# Reading an antibody interface around a loop glutamate

A glutamate on a short loop sits at the centre of this site, with side chains from both antibody chains gathered around it. The target is a GSKIP domain-containing protein from Bacteroides, possibly just one domain of it, and the binder is an antibody Fv. All structures here are computed, and each mutation's effect is inferred from those models rather than measured.

Target: MKEMQALNNLLTKTFLDISNEIRNIGYNVEYTNNSQKEYDSYCITRENEIYYILKMGITSPGTIKVQLEGNELILQKNTIKIVKNDTPQNIIEEIRKGFEPIISKIESMHTEAENIQ

Starting binder: VH: DVQLQESGPSLVKPSQTLSLTCSVTGDSITRNTWSWIRKFPGNRLEYMGYVNPKGKTKYNPSLKSRISITRDTSKNQYYLDLNSVTTEDTATYYCANLAKGYWGQGTLVTVSA VL: DIVLTQSPATLSVTPGNSVSLSCRASQSVTSFLHWYQQKSHESPRLLIKFASQLNSGIPSRFSGSGSGTDFTLSINSVETEDFGMYFCQQLKKFPKTFGGGTKLEIK

Predicted complex (target, then binder):
Amino acid sequence: MKEMQALNNLLTKTFLDISNEIRNIGYNVEYTNNSQKEYDSYCITRENEIYYILKMGITSPGTIKVQLEGNELILQKNTIKIVKNDTPQNIIEEIRKGFEPIISKIESMHTEAENIQ
Amino acid sequence: DVQLQESGPSLVKPSQTLSLTCSVTGDSITRNTWSWIRKFPGNRLEYMGYVNPKGKTKYNPSLKSRISITRDTSKNQYYLDLNSVTTEDTATYYCANLAKGYWGQGTLVTVSA
Amino acid sequence: DIVLTQSPATLSVTPGNSVSLSCRASQSVTSFLHWYQQKSHESPRLLIKFASQLNSGIPSRFSGSGSGTDFTLSINSVETEDFGMYFCQQLKKFPKTFGGGTKLEIK
């Protein structure tokens, strides 16, 4: 229980940096409510329109799942495996690597831009 | 774990409003986009529209003057209203989360005098 | 609206044989095309995502190919539980239209 909270805190903290990358592409990142949830969800918006829904959560000790949705499609997902007792710095780096496909998908679709919703 | 269940009347008279409820369990309606799809006699499927996490809607242009999709986040339900129905609106109606491929079991609504 | 034309309308096959179902779009949908199976009195079941990606839990005898306007669903060695309706859906442009379907039936 405490191990999952610590991992969740690192995920949340690392996502602040990752969300800045998404903002640099040209989007806002807005947290969706967190009550009674097994995962965090963010709306990725531009000009007050939702382009993507980004979901992330710890599904078991040492496993983080991330999923990007858009236009009622699962556009990209990834599973991040964390080694037991790894250092916080290594965990942060694995989380950053795990989001790379997500960021790349947003970048590629932003370039193509139309009719995503 | 996510389940969708349609409910509402099975018979509606012409010119009235068809009103359906989708009850969702296992996930929050505020974190997903939810849609309505219908299947006519003869197996033709029609995408009707959606409501997104911010409560905004988009409707098939073929229906936009007659269709309304709303939600009640406290009940974890979303709704379909279709105004001024005719016999051509007789169909099986589905609520769905298309991203995850989750569909309700469908409810047949017959429009008849 | 993007029109999806499925052919043939009905396909009769003996179990054990292989079949291919066609879906053609009136304009390019890139790879934003899904395939569904629907049996009598059931909800649609998502088989193939993005033209070629097998959905979780779907038998490997199902496969999809194509991009742009011409798409194919293939069923290798048809089994008795495979009979029913098959639909394609494009998700490139709103509204997200469906094809008219192909009925797969026993020969």

H: and L: mark the binder's heavy and light chains, and unprefixed residues belong to the target. Numbering is sequential along each chain. Each candidate is built on, and compared with, the current lead, initially the starting binder.

The glutamate is Glu72. It hydrogen-bonds with H:Ser35, H:Tyr47 and the H:Ala99 backbone, and forms a salt bridge with L:Lys96.

## The Tyr39 edge and CDR-H3

Q: Would H:D27E with H:N52D strengthen the binder's grip?

A: No, the predicted grip weakens. In CDR-H1, H:Glu27 keeps the hydrogen bond to Tyr39 and gains a salt bridge with Lys55, but stops packing on the tyrosine. In CDR-H2, H:Asp52 lies against Ile50 as the asparagine does. A charge beside that hydrophobic residue may cost more than the salt bridge returns.

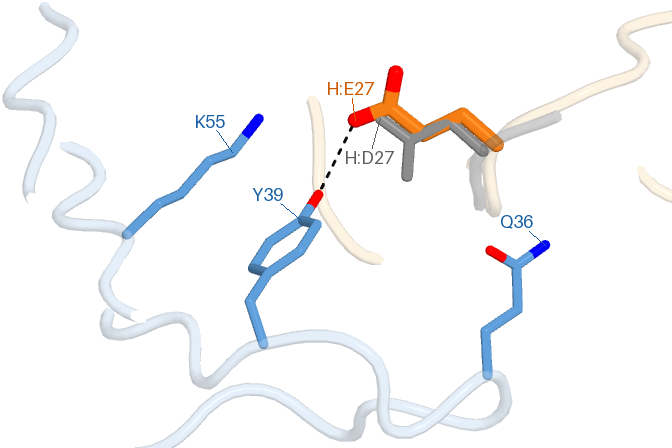
H:D27E near Gln36, Tyr39 and Lys55, with the old side chain gray, the new one orange and target residues blue. Here and below, any dashes link polar atoms that lie close in one sampled model; some don't hold up in repeat predictions, and the text doesn't count them.

Q: Should H:L98I with H:A99E be avoided?

A: Yes, predicted binding drops sharply, and the model finds no reliable placement. In the lead, both CDR-H3 residues press on Glu72, and H:Ala99 also touches Leu73. A glutamate here would plausibly crowd and repel Glu72.

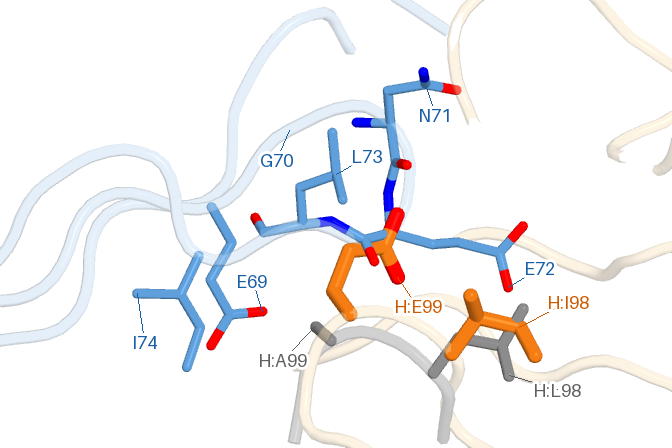
H:A99E and H:L98I, overlaid on the lead's pose, by the Glu69 to Ile74 stretch.

Q: What do H:D27Y and H:A99L mean for target engagement?

A: Probably much weaker engagement, with no dependable pose. Tyrosine replaces the aspartate that bonds to Tyr39. Leucine adds no charge but needs more room than alanine, which may be scarce where the two backbones meet.

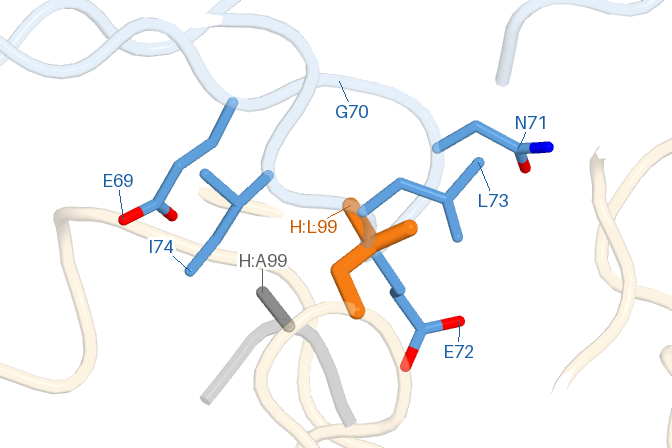
H:A99L, overlaid on the lead's pose, near Asn71, Glu72 and Leu73.

Q: Are H:Y50I, H:L98I and H:A99P worth making together?

A: Probably not; binding is predicted to fall steeply, and the docking becomes uncertain. All three original residues pack against Glu72. Proline also lacks a backbone NH, so it could disrupt the main-chain hydrogen bond at H:99.

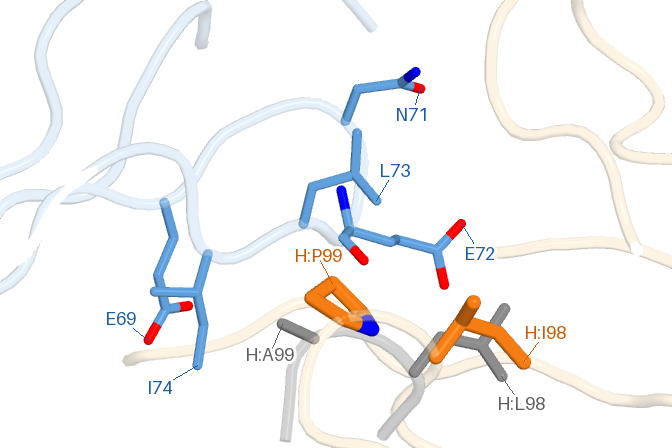
H:A99P and H:L98I, overlaid on the lead's pose, near Glu69, Glu72 and Leu73.

## CDR-L3 and the flanking loops

Q: Is the candidate with H:T30V and L:L91R better, worse or the same?

A: Better, by prediction, and it becomes the current lead. Like the leucine, L:Arg91 packs on Leu73 and bonds to Asn71 through its backbone. Its side chain adds packing on Asn71 and hydrogen bonds to the Asn71 and Glu72 backbone. Nearby, L:Phe32 trades Leu73 for Glu112 and Ile116. H:30 only grazes Thr32 and Asn33 either way, so arginine is the likelier contributor, though it is not tested alone.

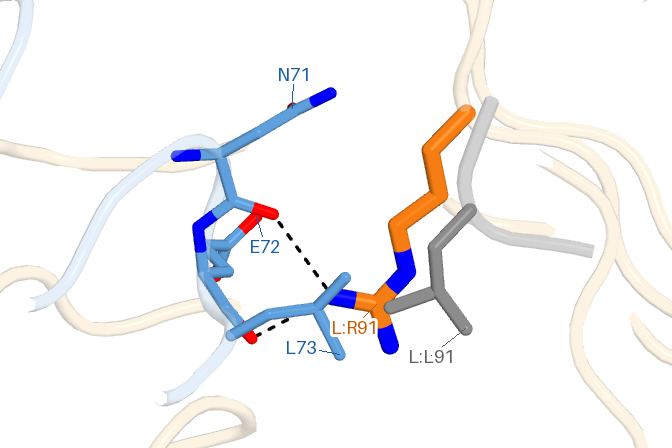
L:L91R beside Asn71, Glu72 and Leu73.

Q: How do H:S28F, H:P53G and L:F50M alter the interaction?

A: The predicted interaction is greatly diminished, leaving no trustworthy pose. H:Ser28 scarcely reaches Asn34, but H:Pro53 covers Cys43, Ile50 and Ile53, and L:Phe50 in CDR-L2 covers Leu73 and Leu75. Replacing both rings with flexible residues may loosen two hydrophobic patches at once.

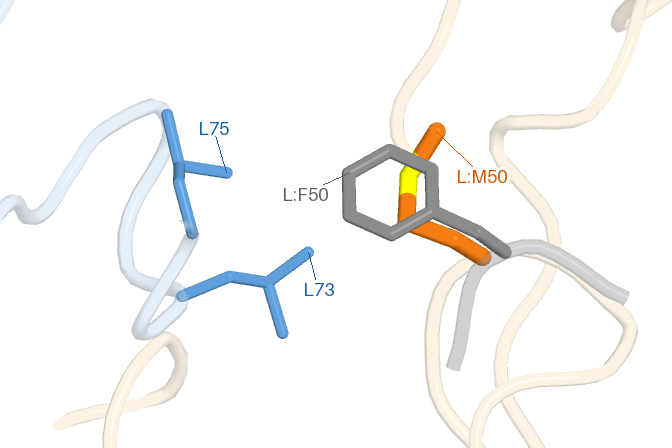
L:F50M, overlaid on the lead's pose, beside Leu73 and Leu75.

Q: Would H:R31F with L:F50L tighten the hold?

A: No, the modelled hold is much weaker. H:Phe31 keeps the arginine's packing on Thr32, Asn34, Tyr39 and Ser41 and adds Lys37, but cannot bond to the Tyr39 backbone. The smaller L:Leu50 keeps Leu73 and loses Leu75. L:Lys96 also loses its bond to Asn71. Either mutation could be responsible.

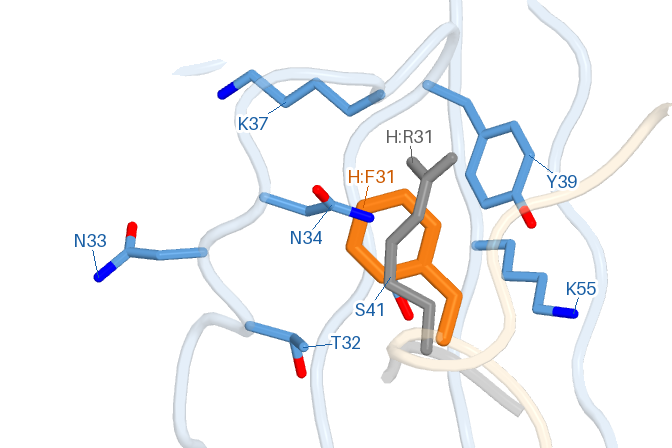
H:R31F among Thr32, Asn34, Lys37, Tyr39 and Ser41.

Q: Should the combination of H:P53L, H:A99N and L:K92H be avoided?

A: Yes, expected binding falls a long way, and no clear pose emerges. Leucine reshapes the proline's contact with Cys43, Ile50 and Ile53, and asparagine adds bulk against the Glu72 loop. Mostly neutral histidine is unlikely to keep the salt bridge from L:Lys92 to Glu112.

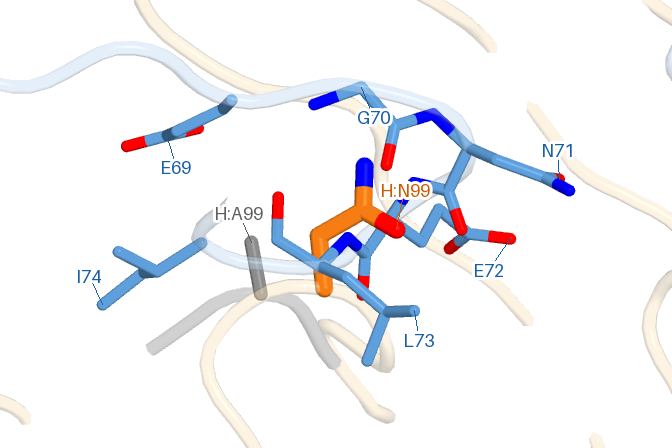
H:A99N, overlaid on the lead's pose, near Glu69, Glu72 and Leu73.

## Around Asn71 and Glu72

Q: What follows for engagement from H:R31Q, L:K92N and L:K96R?

A: Probably far weaker engagement, without a settled pose. Neutral amides replace the arginine lying against Tyr39 and the lysine paired with Glu112, while L:96 stays positive beside Glu72. The lead's contacts do not reveal which change matters.

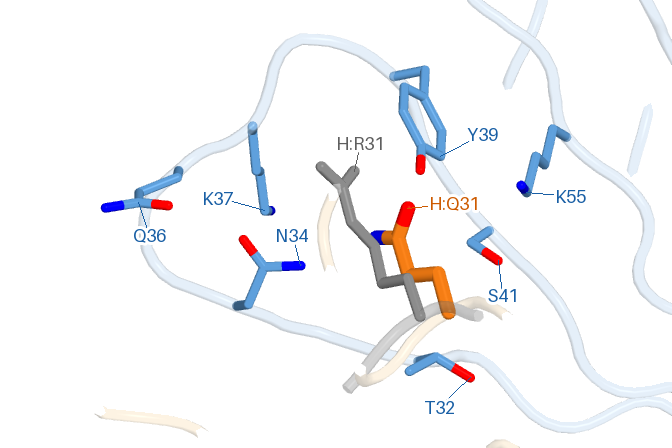
H:R31Q, overlaid on the lead's pose, near Thr32, Asn34, Tyr39 and Ser41.

Q: Is it worth trying H:L98V, H:A99P and L:K96E?

A: Probably not; a large loss is predicted, and the binder cannot be placed with confidence. Glutamate puts a like charge where lysine pairs with Glu72, while valine and proline alter the CDR-H3 surface against that same residue.

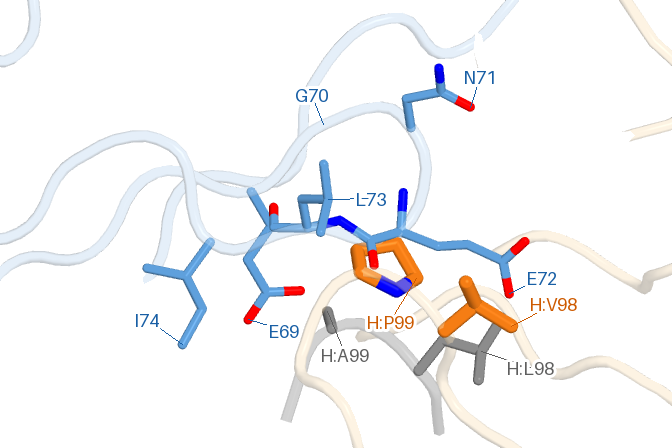
H:A99P and H:L98V, overlaid on the lead's pose, by the Glu69 to Ile74 stretch.

Q: Do L:F94L and L:K96A leave binding better, worse or the same?

A: Much worse, in the model. Neither new residue keeps a stable target contact. L:Phe94 only brushes Gln117 in the lead, whereas L:Lys96 bonds to Asn71 and balances Glu72. Losing that positive partner is the likelier cause.

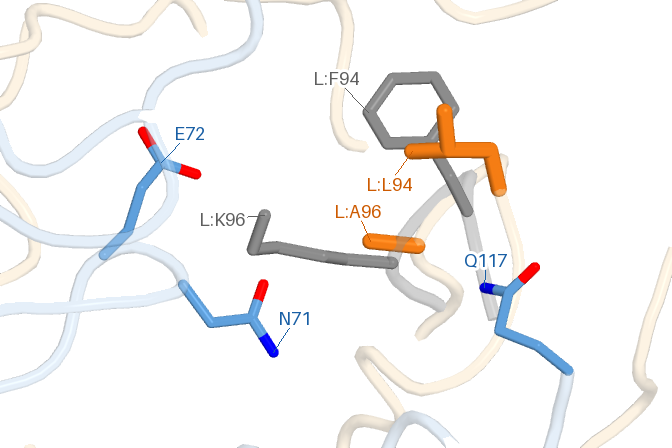
L:K96A and L:F94L near Asn71, Glu72 and Gln117.

Q: How do H:N32S, L:K92Y and L:K96R change the interaction?

A: The predicted interaction is enhanced, and all three carry forward. H:Ser32 keeps the hydrogen bond to Lys55. L:Tyr92 still packs on Asn115 but gives up the Glu112 salt bridge. L:Arg96 keeps the Glu72 salt bridge and loses the Asn71 bond. Elsewhere, H:Arg31 gains a bond to Tyr39, and H:Lys56 loses its pairing with Glu49. These contacts do not readily explain the gain, but L:K96R evidently can be tolerated despite its earlier company.

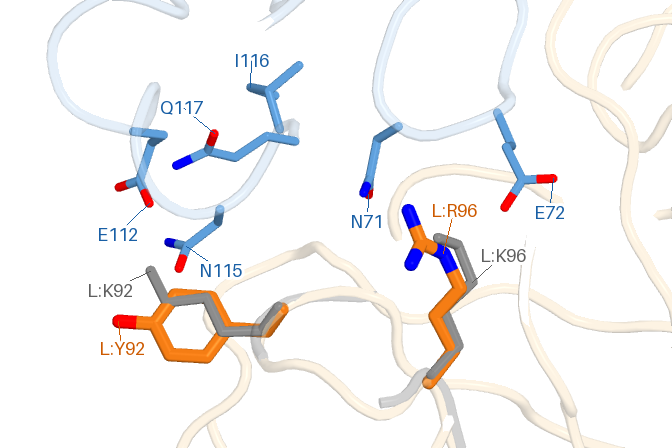
L:K96R and L:K92Y near Asn71, Glu72, Glu112 and Asn115.

## The Leu73 and Ile50 patches

Q: Would H:Y50W, L:K49R and L:F50I give a firmer grip?

A: No, the computed grip is far weaker. H:50 makes only glancing contact before and after. Framework L:Arg49 keeps the bond to the Ile74 backbone and packs there, but brings its charge close to Lys77. L:Ile50 retains only Leu75, where phenylalanine also spans Leu73 and Met109. Repulsion and lost packing could both contribute.

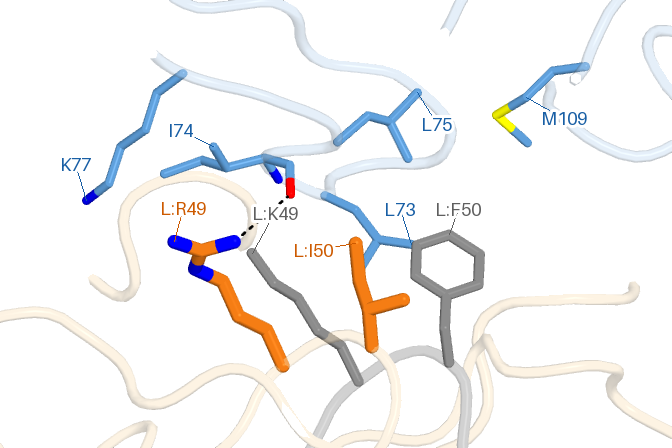
L:F50I and L:K49R near Leu73, Ile74, Leu75, Lys77 and Met109.

Q: Should H:N52L with H:L98Y be avoided?

A: Yes, predicted binding drops heavily, and the pose is unresolved. Leucine seems a reasonable neighbour for Ile50, though it gives up asparagine's polar group. Tyrosine may be too large for the space H:Leu98 fills beside Glu72.

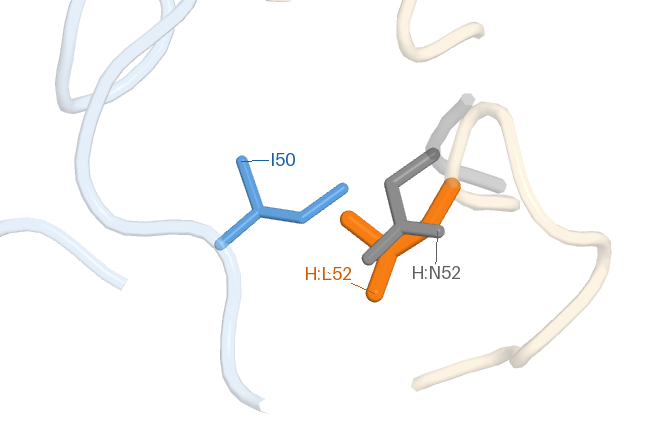
H:N52L, overlaid on the lead's pose, beside Ile50.

## CDR-H1 and its neighbours

Q: What should we expect from H:R31W with L:F50L?

A: Probably much weaker engagement. H:Trp31 rests on Thr32, Asn33 and Asn34, giving up the arginine's hydrogen bonds and its packing on Tyr39 and Ser41. H:Asp27 loses its Tyr39 bond too, suggesting that the bulky ring displaces this edge. L:Leu50 again holds only Leu73, so the blame cannot be assigned.

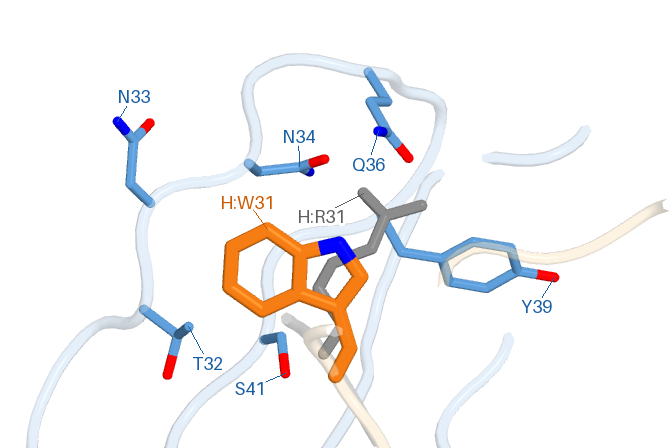
H:R31W near Thr32, Asn33, Asn34, Tyr39 and Ser41.

Q: Is H:R31M with H:K100N worth a try?

A: Probably, yes. A gain is predicted, and this candidate becomes the current lead. H:Met31 forgoes the arginine's hydrogen bonds, yet its flexible chain packs along Thr32, Asn34, Tyr39 and Ser41. In CDR-H3, H:Asn100 hydrogen-bonds to Gln67 and Glu69, which the lysine hardly reaches. The H:Lys56 salt bridge with Glu49 returns. Either mutation, or both, may supply the benefit.

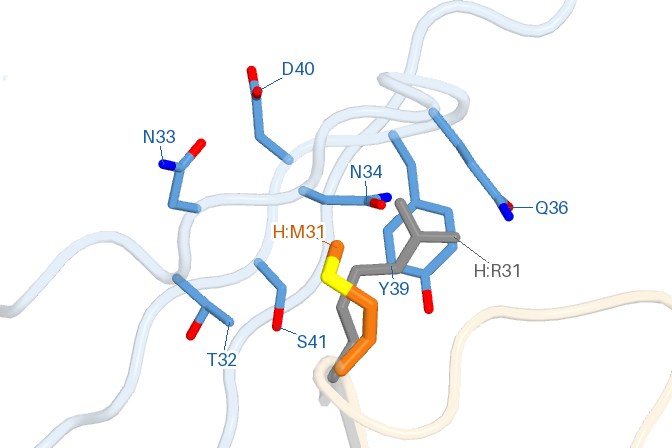
H:R31M among Thr32, Asn34, Tyr39 and Ser41.

Q: Is the candidate with H:V30L, H:S32R and L:T30P better, worse or the same?

A: Far worse, by prediction. H:Arg32 gains a salt bridge with Glu69, but replaces serine's bond to Lys55 with a positive charge near both Lys55 and Lys37. H:Leu30 loses valine's packing on Thr32, and L:Pro30 drops a faint Glu112 contact. H:Asp27 and H:Met31 also lose contacts with Tyr39, perhaps because repulsion shifts the loop.

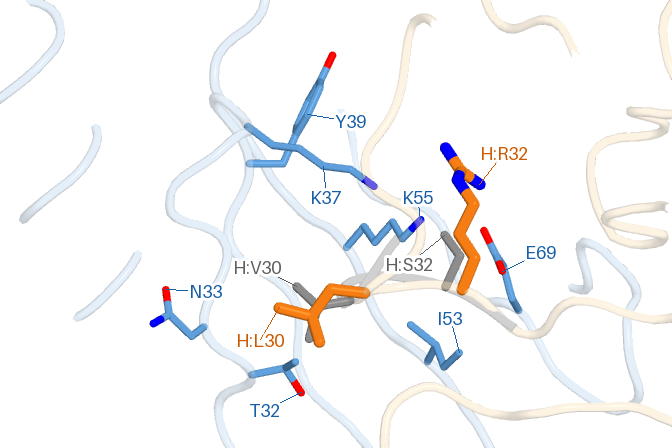
H:S32R and H:V30L near Thr32, Lys37, Tyr39, Lys55 and Glu69.

Q: How do H:D27N, H:P53F and L:Y92K affect the interaction?

A: The modelled interaction is severely diminished, with no convincing pose. Asparagine removes the charge beside Tyr39, and lysine restores the original neighbour of Asn115. Phenylalanine may overfill the proline's place against Cys43, Ile50 and Ile53.

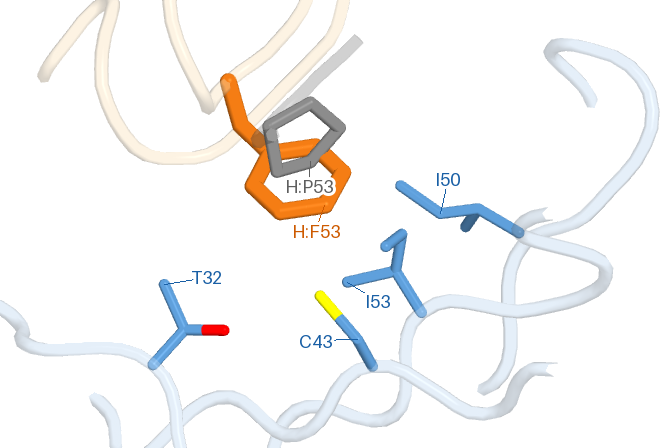
H:P53F, overlaid on the lead's pose, near Cys43, Ile50 and Ile53.

## The whole interface

The best design carries H:T30V, H:R31M, H:N32S, H:K100N, L:L91R, L:K92Y and L:K96R. It is predicted to bind far better than the start, with a confidently modelled interface.

Final binder: VH: DVQLQESGPSLVKPSQTLSLTCSVTGDSIVMSTWSWIRKFPGNRLEYMGYVNPKGKTKYNPSLKSRISITRDTSKNQYYLDLNSVTTEDTATYYCANLANGYWGQGTLVTVSA VL: DIVLTQSPATLSVTPGNSVSLSCRASQSVTSFLHWYQQKSHESPRLLIKFASQLNSGIPSRFSGSGSGTDFTLSINSVETEDFGMYFCQQRYKFPRTFGGGTKLEIK

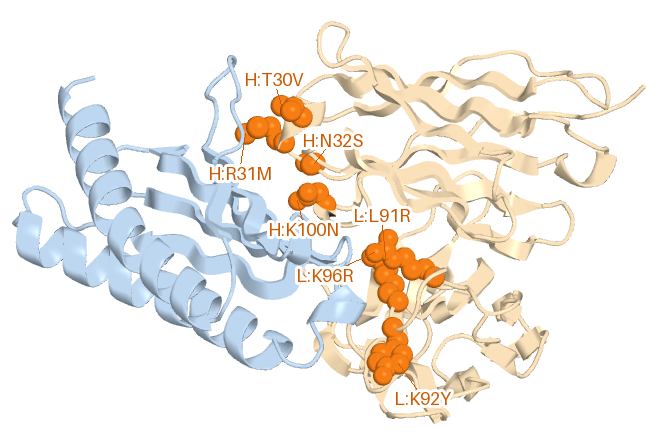
The final complex, with the target pale blue, the binder pale orange and the changed side chains as orange spheres.

What does this target want? Every candidate combines mutations, so the preferences are inferences. Above all, the predictions favor a close fit around Glu72: hydrogen bonds from H:Ser35 and H:Tyr47, packing from H:Leu98, a small alanine at H:99 and a positive side chain at L:96. Arginine at L:91 holds the loop's backbone, and asparagine at H:100 bonds to Gln67 and Glu69.

On the flanks, they favor H:Pro53 against Cys43, Ile50 and Ile53, and L:Phe50 across Leu73, Leu75 and Met109. The Tyr39 edge suits aspartate at H:27, a long, flexible methionine at H:31 and a small polar residue at H:32 facing Lys55.

The predictions argue against bulk or proline at H:99, replacing H:Leu98, H:Pro53 or L:Phe50, removing or reversing the charge at L:96, and crowding the target's lysines with positive charge. A new salt bridge does not by itself ensure better predicted binding.